# Designing a minibinder for a Pseudomonas phage NinX family protein

The target was a NinX family protein from a Pseudomonas phage.

Target sequence: MSETVEVNTCDLEGPALNWAVAFAENEQGLNIVKRWRMVALHNALYVPSSDWSQGGPLITKYLIEFAVEHARTICAYLCDENGMNISGCSYGDTHLIAACRAIVTARLGETVNVPAELIK

Starting minibinder: MSEIAEKVDELFQKALELVATGKLNEDGRYDEFLEEMRAAVEEMREQGIEEAEEYELMYQIALNAR

Here is the predicted structure of the unmutated complex.
């Protein structure tokens, strides 16, 4: 697999966002099922942006706080050990989407190269 | 060849539907899908179908969800 597409981190969603989180976390066994646009770690489906059991530990790890904005827009940001906001807001339609985007922004920056098969 | 790949896709879809119901293996049907998937993927590998590794991963994902 050699083709990637550069995507703004704030636009990541679904499989592309899930992949970006795995990549940012340096997860072992990162795999893609192209036909189904699925991301897996070894043989376990990886969906931190939609599964609280997978995303919740990340919220704890990065000391993420949330603010509810207008119209169901969620802001997420990373905090330091003293509770100070250290990342600025990342936005999403759900807490998990916002949190995952915040993590990817903090670890990989404002853009990320994502495998092309995960984009649509 | 595309027939065997389509069979694995159908079995995977059925497996995912059972996972979604929360009654994964109540009557042994999930295990039947897994065995059919395993056999189909093995056949793909024996025939040298180039996507066989991806279908193996699909089977392993379904197996892990059991």
């Amino acid at each position: 697999m050699s083709e990637t597409v550069e995507v703004n981190t704030c636009d990541l969603e679904g499989p592309a966002l899930n992949w970006a989180v795995a990549f940012a976390e340096n997860e072992q066994g990162l795999n893609i099922v192209k036909r189904w646009r699925m991301v897996a770690l070894h043989n376990a489906l990886y969906v931190p942006s939609s599964d609280w059991s997978q995303g919740g530990p990340l919220i704890t790890k990065y000391l993420i706080e949330f603010a509810v904005e207008h119209a169901r827009t969620i802001c997420a940001y990373l905090c330091d050990e003293n509770g100070m906001n250290i990342s600025g807001c990342s936005y999403g339609d759900t807490h998990l989407i916002a949190a995952c985007r915040a993590i990817v922004t903090a670890r990989l920056g404002e853009t990320v190269n994502v495998p092309a098969e995960l984009i649509k | 060849m595309s027939e065997i790949a389509e069979k694995v896709d159908e079995l995977f879809q059925k497996a995912l539907e059972l996972v979604a119901t929360g009654k994964l293996n109540e009557d042994g049907r999930y295990d039947e899908f897994l065995e059919e998937m395993r056999a189909a993927v093995e056949e793909m590998r024996e025939q040298g179908i180039e996507e066989a590794e991806e279908y193996e991963l699909m089977y392993q994902i379904a197996l892990n969800a059991r």

Every structure here was predicted, and every verdict on binding was computed from those structures rather than measured.

## Around the target's V33, K34 and R35

We began with E54D, in the binder's third helix, and predicted binding was reduced. The glutamate had rested against the target's V33 and K34 and formed a hydrogen bond to the K34 backbone. Aspartate carries the same charge on a side chain one carbon shorter, so reach may have been the problem. The variant could not be placed reliably on the target, and the starting design remained the running best.

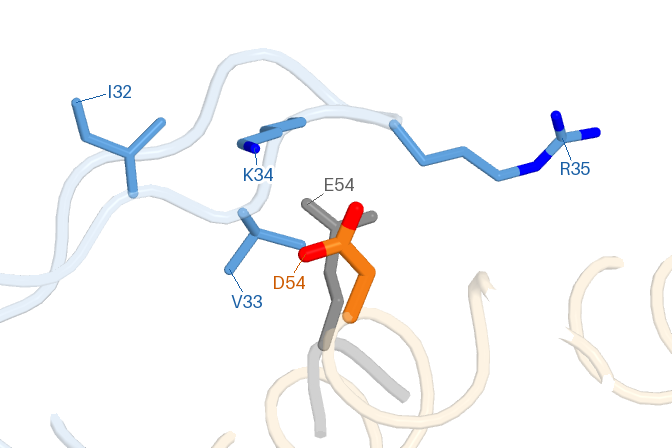
E54D beside the target's I32, V33, K34 and R35, with the old side chain in gray, the new one in orange and target residues in blue. Dashes in these pictures mark polar contacts in a single prediction; some don't hold up in repeat predictions, and the text doesn't count them.

With F12Y+L57A, the modelled interface deteriorated sharply, and again no dependable pose emerged. F12, in the first helix, had lain against the target's W36 and M38, while L57, in the third, had covered its N31 and V33. One replacement added a hydroxyl to a nonpolar contact, and the other removed most of a side chain. Either could have been responsible, and both were dropped.

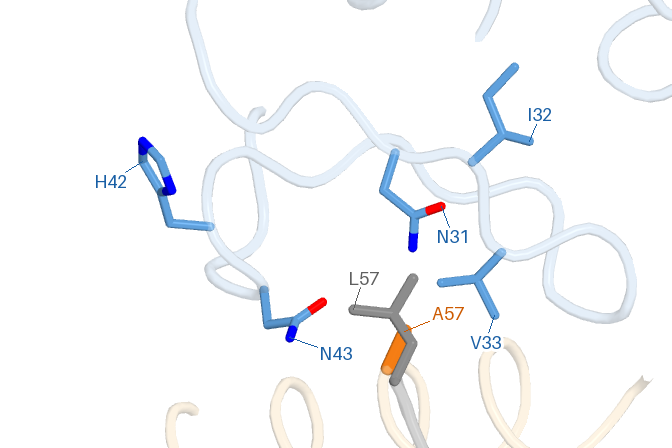
L57A with the target's N31, I32, V33, H42 and N43.

Y55F, in the third helix, was predicted to strengthen binding. Tyrosine had both leaned on the target's R35 and hydrogen-bonded to it, whereas phenylalanine kept only the packing. Farther along the helix, the binder rearranged around the target's N43: L57 and Q60 came into contact with it, I61 let go, and N64 traded side-chain packing for a hydrogen bond to its backbone. So the hydroxyl was dispensable, and losing it may have let the helix settle differently. Y55F entered the running best.

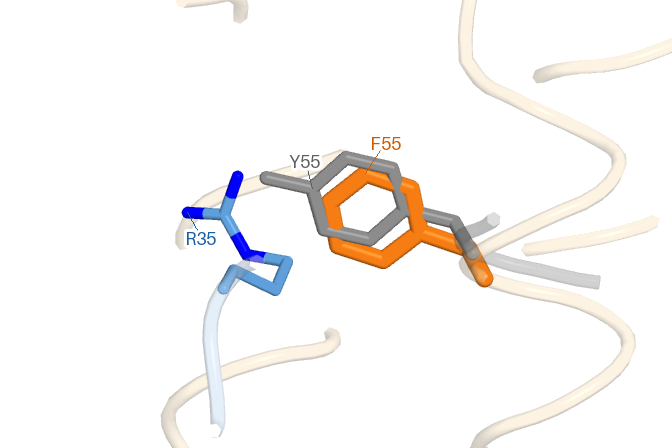
Y55F next to the target's R35.

Next came E46R+E51D, and predicted binding was improved. Position 46, in the second helix, had no lasting contact with the target before or after. E51, in a binder loop, had formed a salt bridge with the target's R35, which the shorter aspartate did not keep. The binder's L57 also lost touch with the target's N31. These contacts did not explain the gain, and neither replacement was tested alone. Both were carried forward.

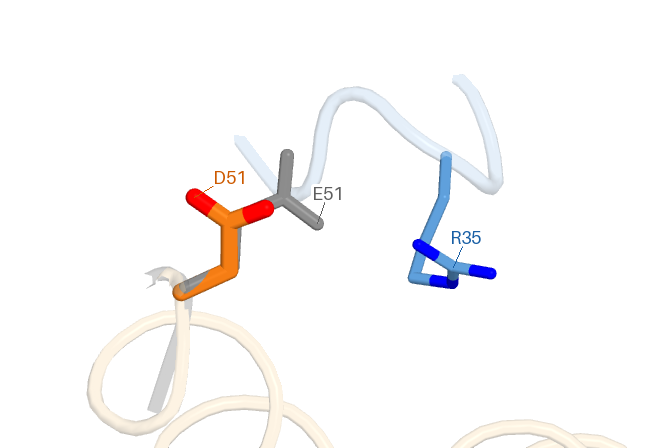
E51D and the target's R35.

## The third helix, from the target's N43 to V33

Q60N left predicted binding essentially unchanged. Glutamine had sat against the target's N43, and asparagine, the same amide on a shorter stem, did so too. This contact seemed to tolerate a small difference in length. The running best kept Q60.

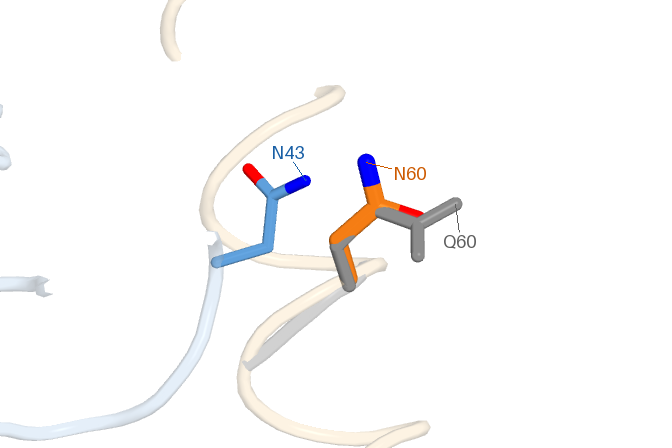
Q60N alongside the target's N43.

E54A was computed to be strongly unfavorable. In the running best, E54 lay along the target's V33, K34 and R35 and still held its hydrogen bond to the K34 backbone. Alanine has neither the length to cover that stretch nor a polar group to make the bond. The model found no trustworthy binding arrangement, and the glutamate stayed.

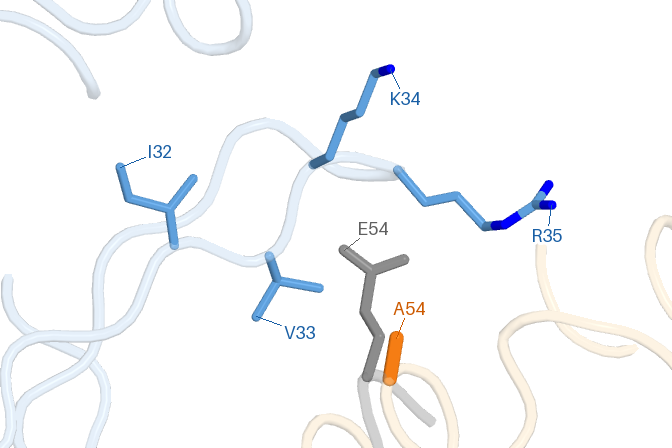
E54A with the target's I32, V33, K34 and R35.

## Along the target's R35 and W36

In the first helix, D9N was computed to be about neutral. Aspartate had made a salt bridge with the target's R35 and a hydrogen bond to its W36. The uncharged asparagine kept only the hydrogen bond. But notice what happened nearby: the binder's D51 and E54 both formed salt bridges with R35, and L57 regained the target's N31. The arginine had found other partners, which may have offset the loss. The running best did not change.

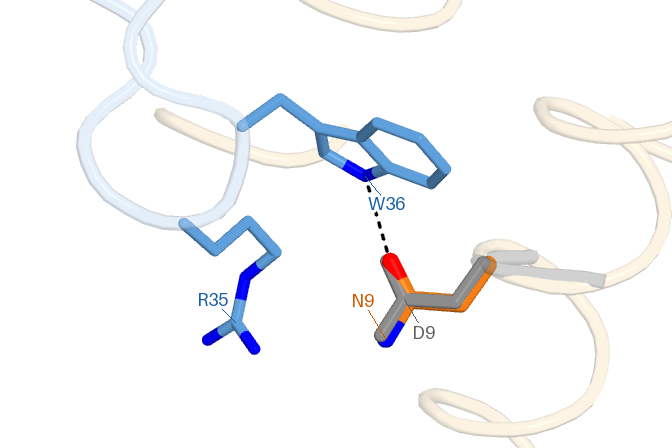
D9N facing the target's R35 and W36.

E54M was predicted to weaken binding greatly, and it yielded no credible pose. Methionine is long and flexible, so in principle it could lie along the target's V33, K34 and R35 as glutamate had. What it lacks is a carboxylate to accept a strong hydrogen bond from the K34 backbone. Length alone appeared insufficient, and the replacement was set aside.

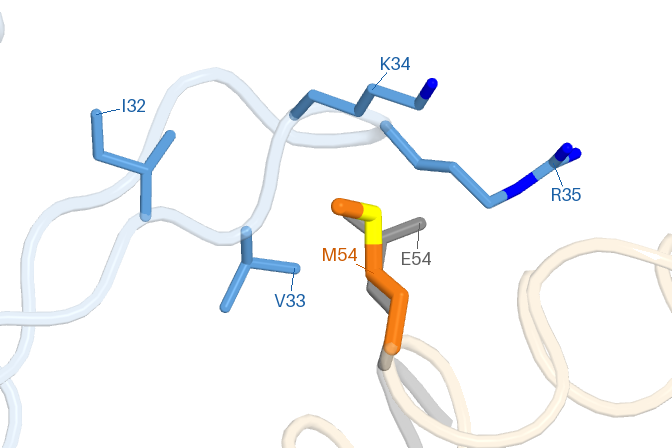
E54M near the target's I32, V33, K34 and R35.

The modelled interface deteriorated badly with L16Q+E54D+N64G. Leucine at 16, in the first helix, had nestled against the target's W36 and M38, but the polar glutamine only grazed them. D54 kept the target's V33, gave up the packing on K34 and R35, and hydrogen-bonded to the backbone of R35 instead of K34. G64 lost the bond to the target's N43 backbone, and glycine also tends to loosen a helix. The binder's D51 gained a salt bridge with R35, evidently too little to compensate. E54D had already been unfavorable alone, but the cost here could not be divided among the three. None was kept.

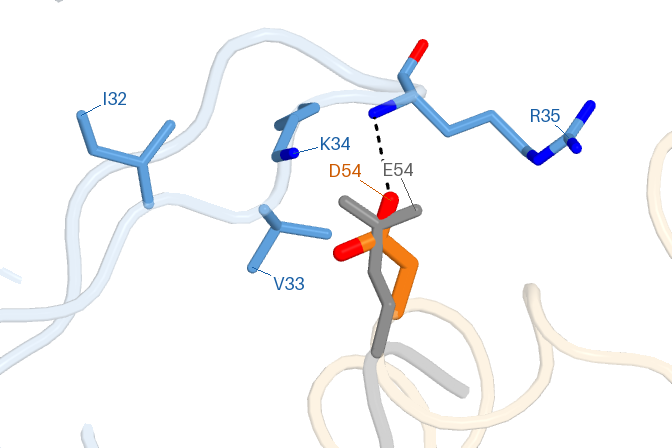
E54D among the target's I32, V33, K34 and R35.

For D9L+F55Y+Q60R, predicted binding was greatly reduced. L9 packed against the target's R35 and W36 but could make neither the salt bridge nor the hydrogen bond of aspartate. The restored tyrosine at 55 had no stable contact, where phenylalanine had rested on R35. R60 still touched the target's N43. Elsewhere, the binder's E54 lost its packing on R35, L57 shifted from N43 toward N31, and N64 picked up packing on N43. The result fitted the earlier preference for F55, though the other replacements may have contributed. All three were discarded.

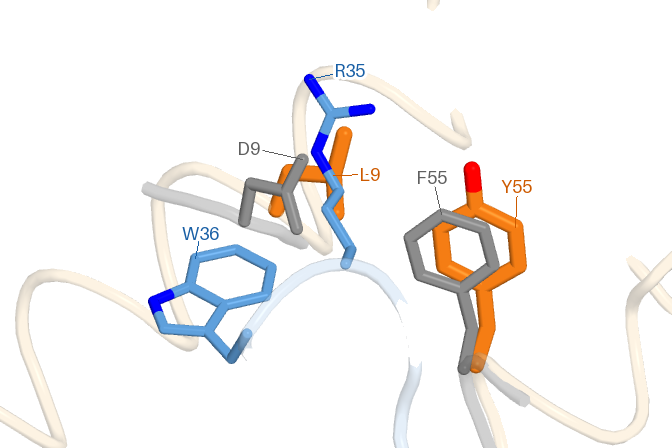
D9L and F55Y with the target's R35 and W36.

## The target's nonpolar surface, from V33 to A40

F12Y+Q13K+I61D was computed to be highly unfavorable, with no reliable pose to inspect. F12 had contacted the target's W36 and M38, Q13 its W36, and I61, in the third helix, its A40. The step put a hydroxyl and two charges where the binder had met largely nonpolar side chains. Shielding such groups from water is costly, which offered a plausible explanation without singling out one replacement. The running best stood.

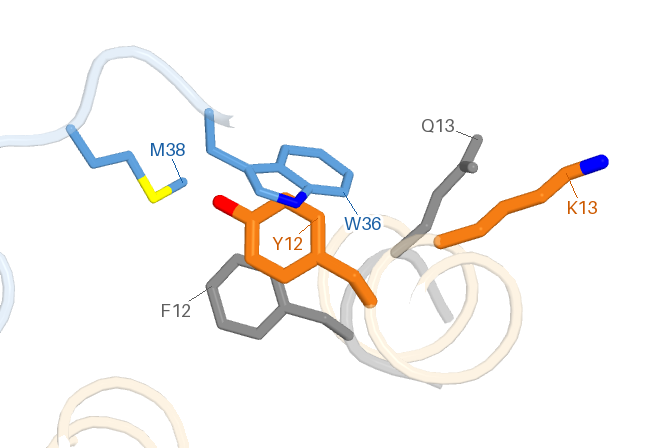
F12Y and Q13K with the target's W36 and M38, the variant laid onto the earlier design's pose.

Back at position 54, E54V greatly reduced predicted binding and left the binder's placement uncertain. Valine is short, branched and a poor helix former, and its side chain cannot replace the hydrogen bond to the target's K34 backbone. Taken with aspartate, alanine and methionine, it suggested that this site needed reach and a carboxylate together. E54 was retained.

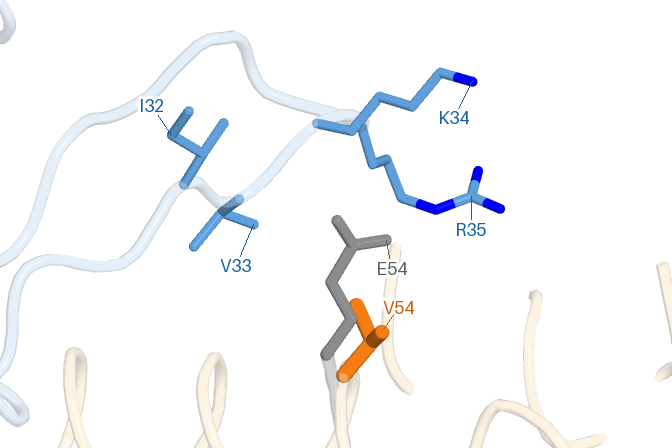
E54V beside the target's I32, V33, K34 and R35.

L57F+Q60N was predicted to weaken binding severely, and no convincing complex was obtained. L57 had fitted among the target's V33, A40 and N43, with Q60 also against N43. Because Q60N alone had been neutral on this same design, suspicion fell mainly on L57F. A rigid ring may simply have been too bulky for the space leucine occupied. The pair was not adopted.

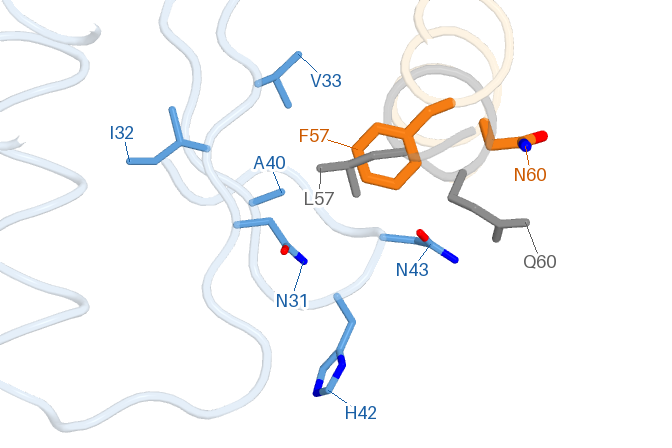
L57F and Q60N with the target's N31, I32, V33, A40, H42 and N43.

## The target's R35 and the loop from N43 to L45

With F55M, the modelled interface deteriorated. Methionine still lay against the target's R35, and that arginine even gained packing from the binder's D9 and a salt bridge from D51. Added contacts, then, did not guarantee a better prediction. A flat aromatic ring may support arginine better than a flexible chain does, and the running best kept F55.

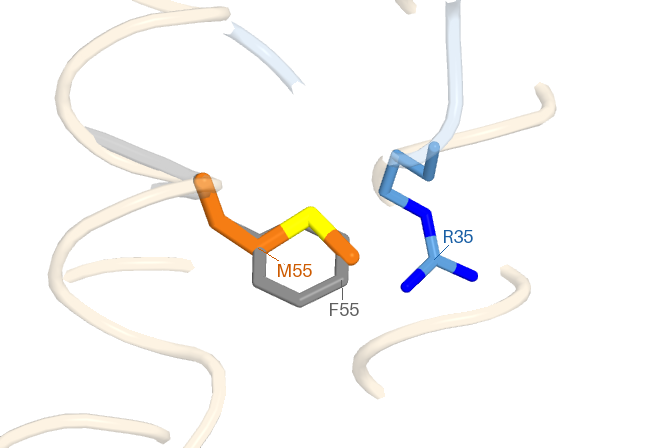
F55M against the target's R35.

D9N+F33Y+A65M improved predicted binding. N9 gave up the salt bridge with the target's R35, kept the hydrogen bond to W36 and now packed on that tryptophan as well. Once again, the binder's D51 and E54 took up salt bridges with R35. Its position 33, in the second helix, had no persistent target contact as either residue. Near the end of the third helix, M65 just brushed the target's L45, where alanine had made no lasting contact. Since D9N alone had been neutral, the gain presumably involved one or both of the others, though the contacts did not settle how. All three joined the running best.

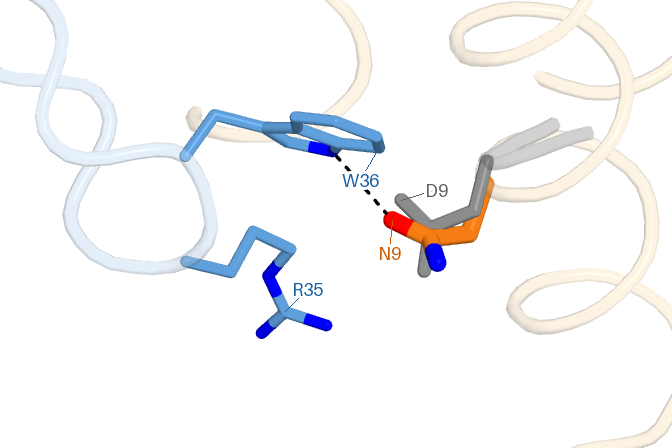
D9N at the target's R35 and W36.

After Q60N+R66Q, predicted binding was about unchanged. Asparagine again preserved the contact that glutamine had made with the target's N43. Position 66, at the binder's tail, did not engage the target steadily as either arginine or glutamine, so little effect was unsurprising. The running best was left as it was.

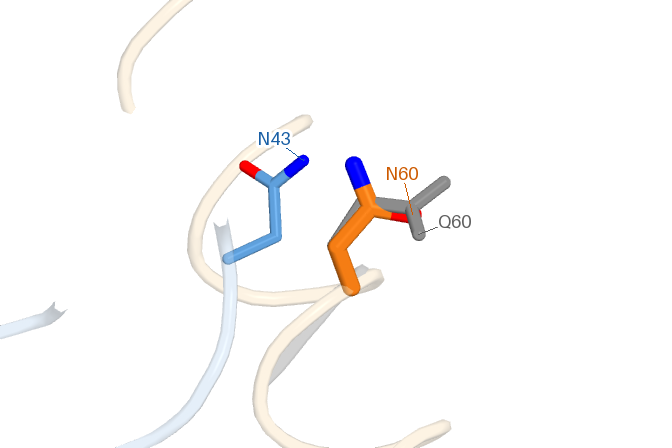
Q60N next to the target's N43.

## The whole interface

The best design overall carried D9N+F33Y+E46R+E51D+Y55F+A65M. Its predicted binding was greatly improved over the start, and its interface was modelled with confidence.

Final minibinder: MSEIAEKVNELFQKALELVATGKLNEDGRYDEYLEEMRAAVEEMRRQGIEDAEEFELMYQIALNMR

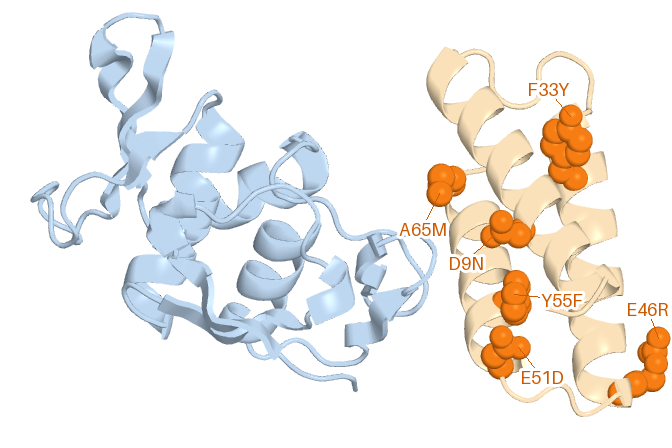
The final complex, with the target in pale blue, the binder in pale orange and side chains that differ from the start as orange spheres.

So what did this target want? The predictions favored a binder that gripped the loop from K34 to W36 with two helices. The clearest requirement was glutamate at binder position 54, long enough to lie along the target's V33, K34 and R35 and able to bond to the K34 backbone. Against R35, they preferred phenylalanine at 55 to tyrosine or methionine, with the acidic D51 and E54 nearby. Position 9 accepted aspartate or asparagine, both of which hydrogen-bonded to the target's W36.

Around that core, the favored designs kept the binder's F12 and L16 on the target's W36 and M38, Q13 on W36, and the nonpolar L57, M58 and I61 across V33, W36 and A40. At the target's N43, either amide served at binder position 60, while N64 bonded to the backbone.

The predictions argued against shortening E54 or removing its carboxylate. More tentatively, because those replacements came in groups, they also argued against resizing L57 and against putting polar or charged groups at binder positions 12, 16 and 61.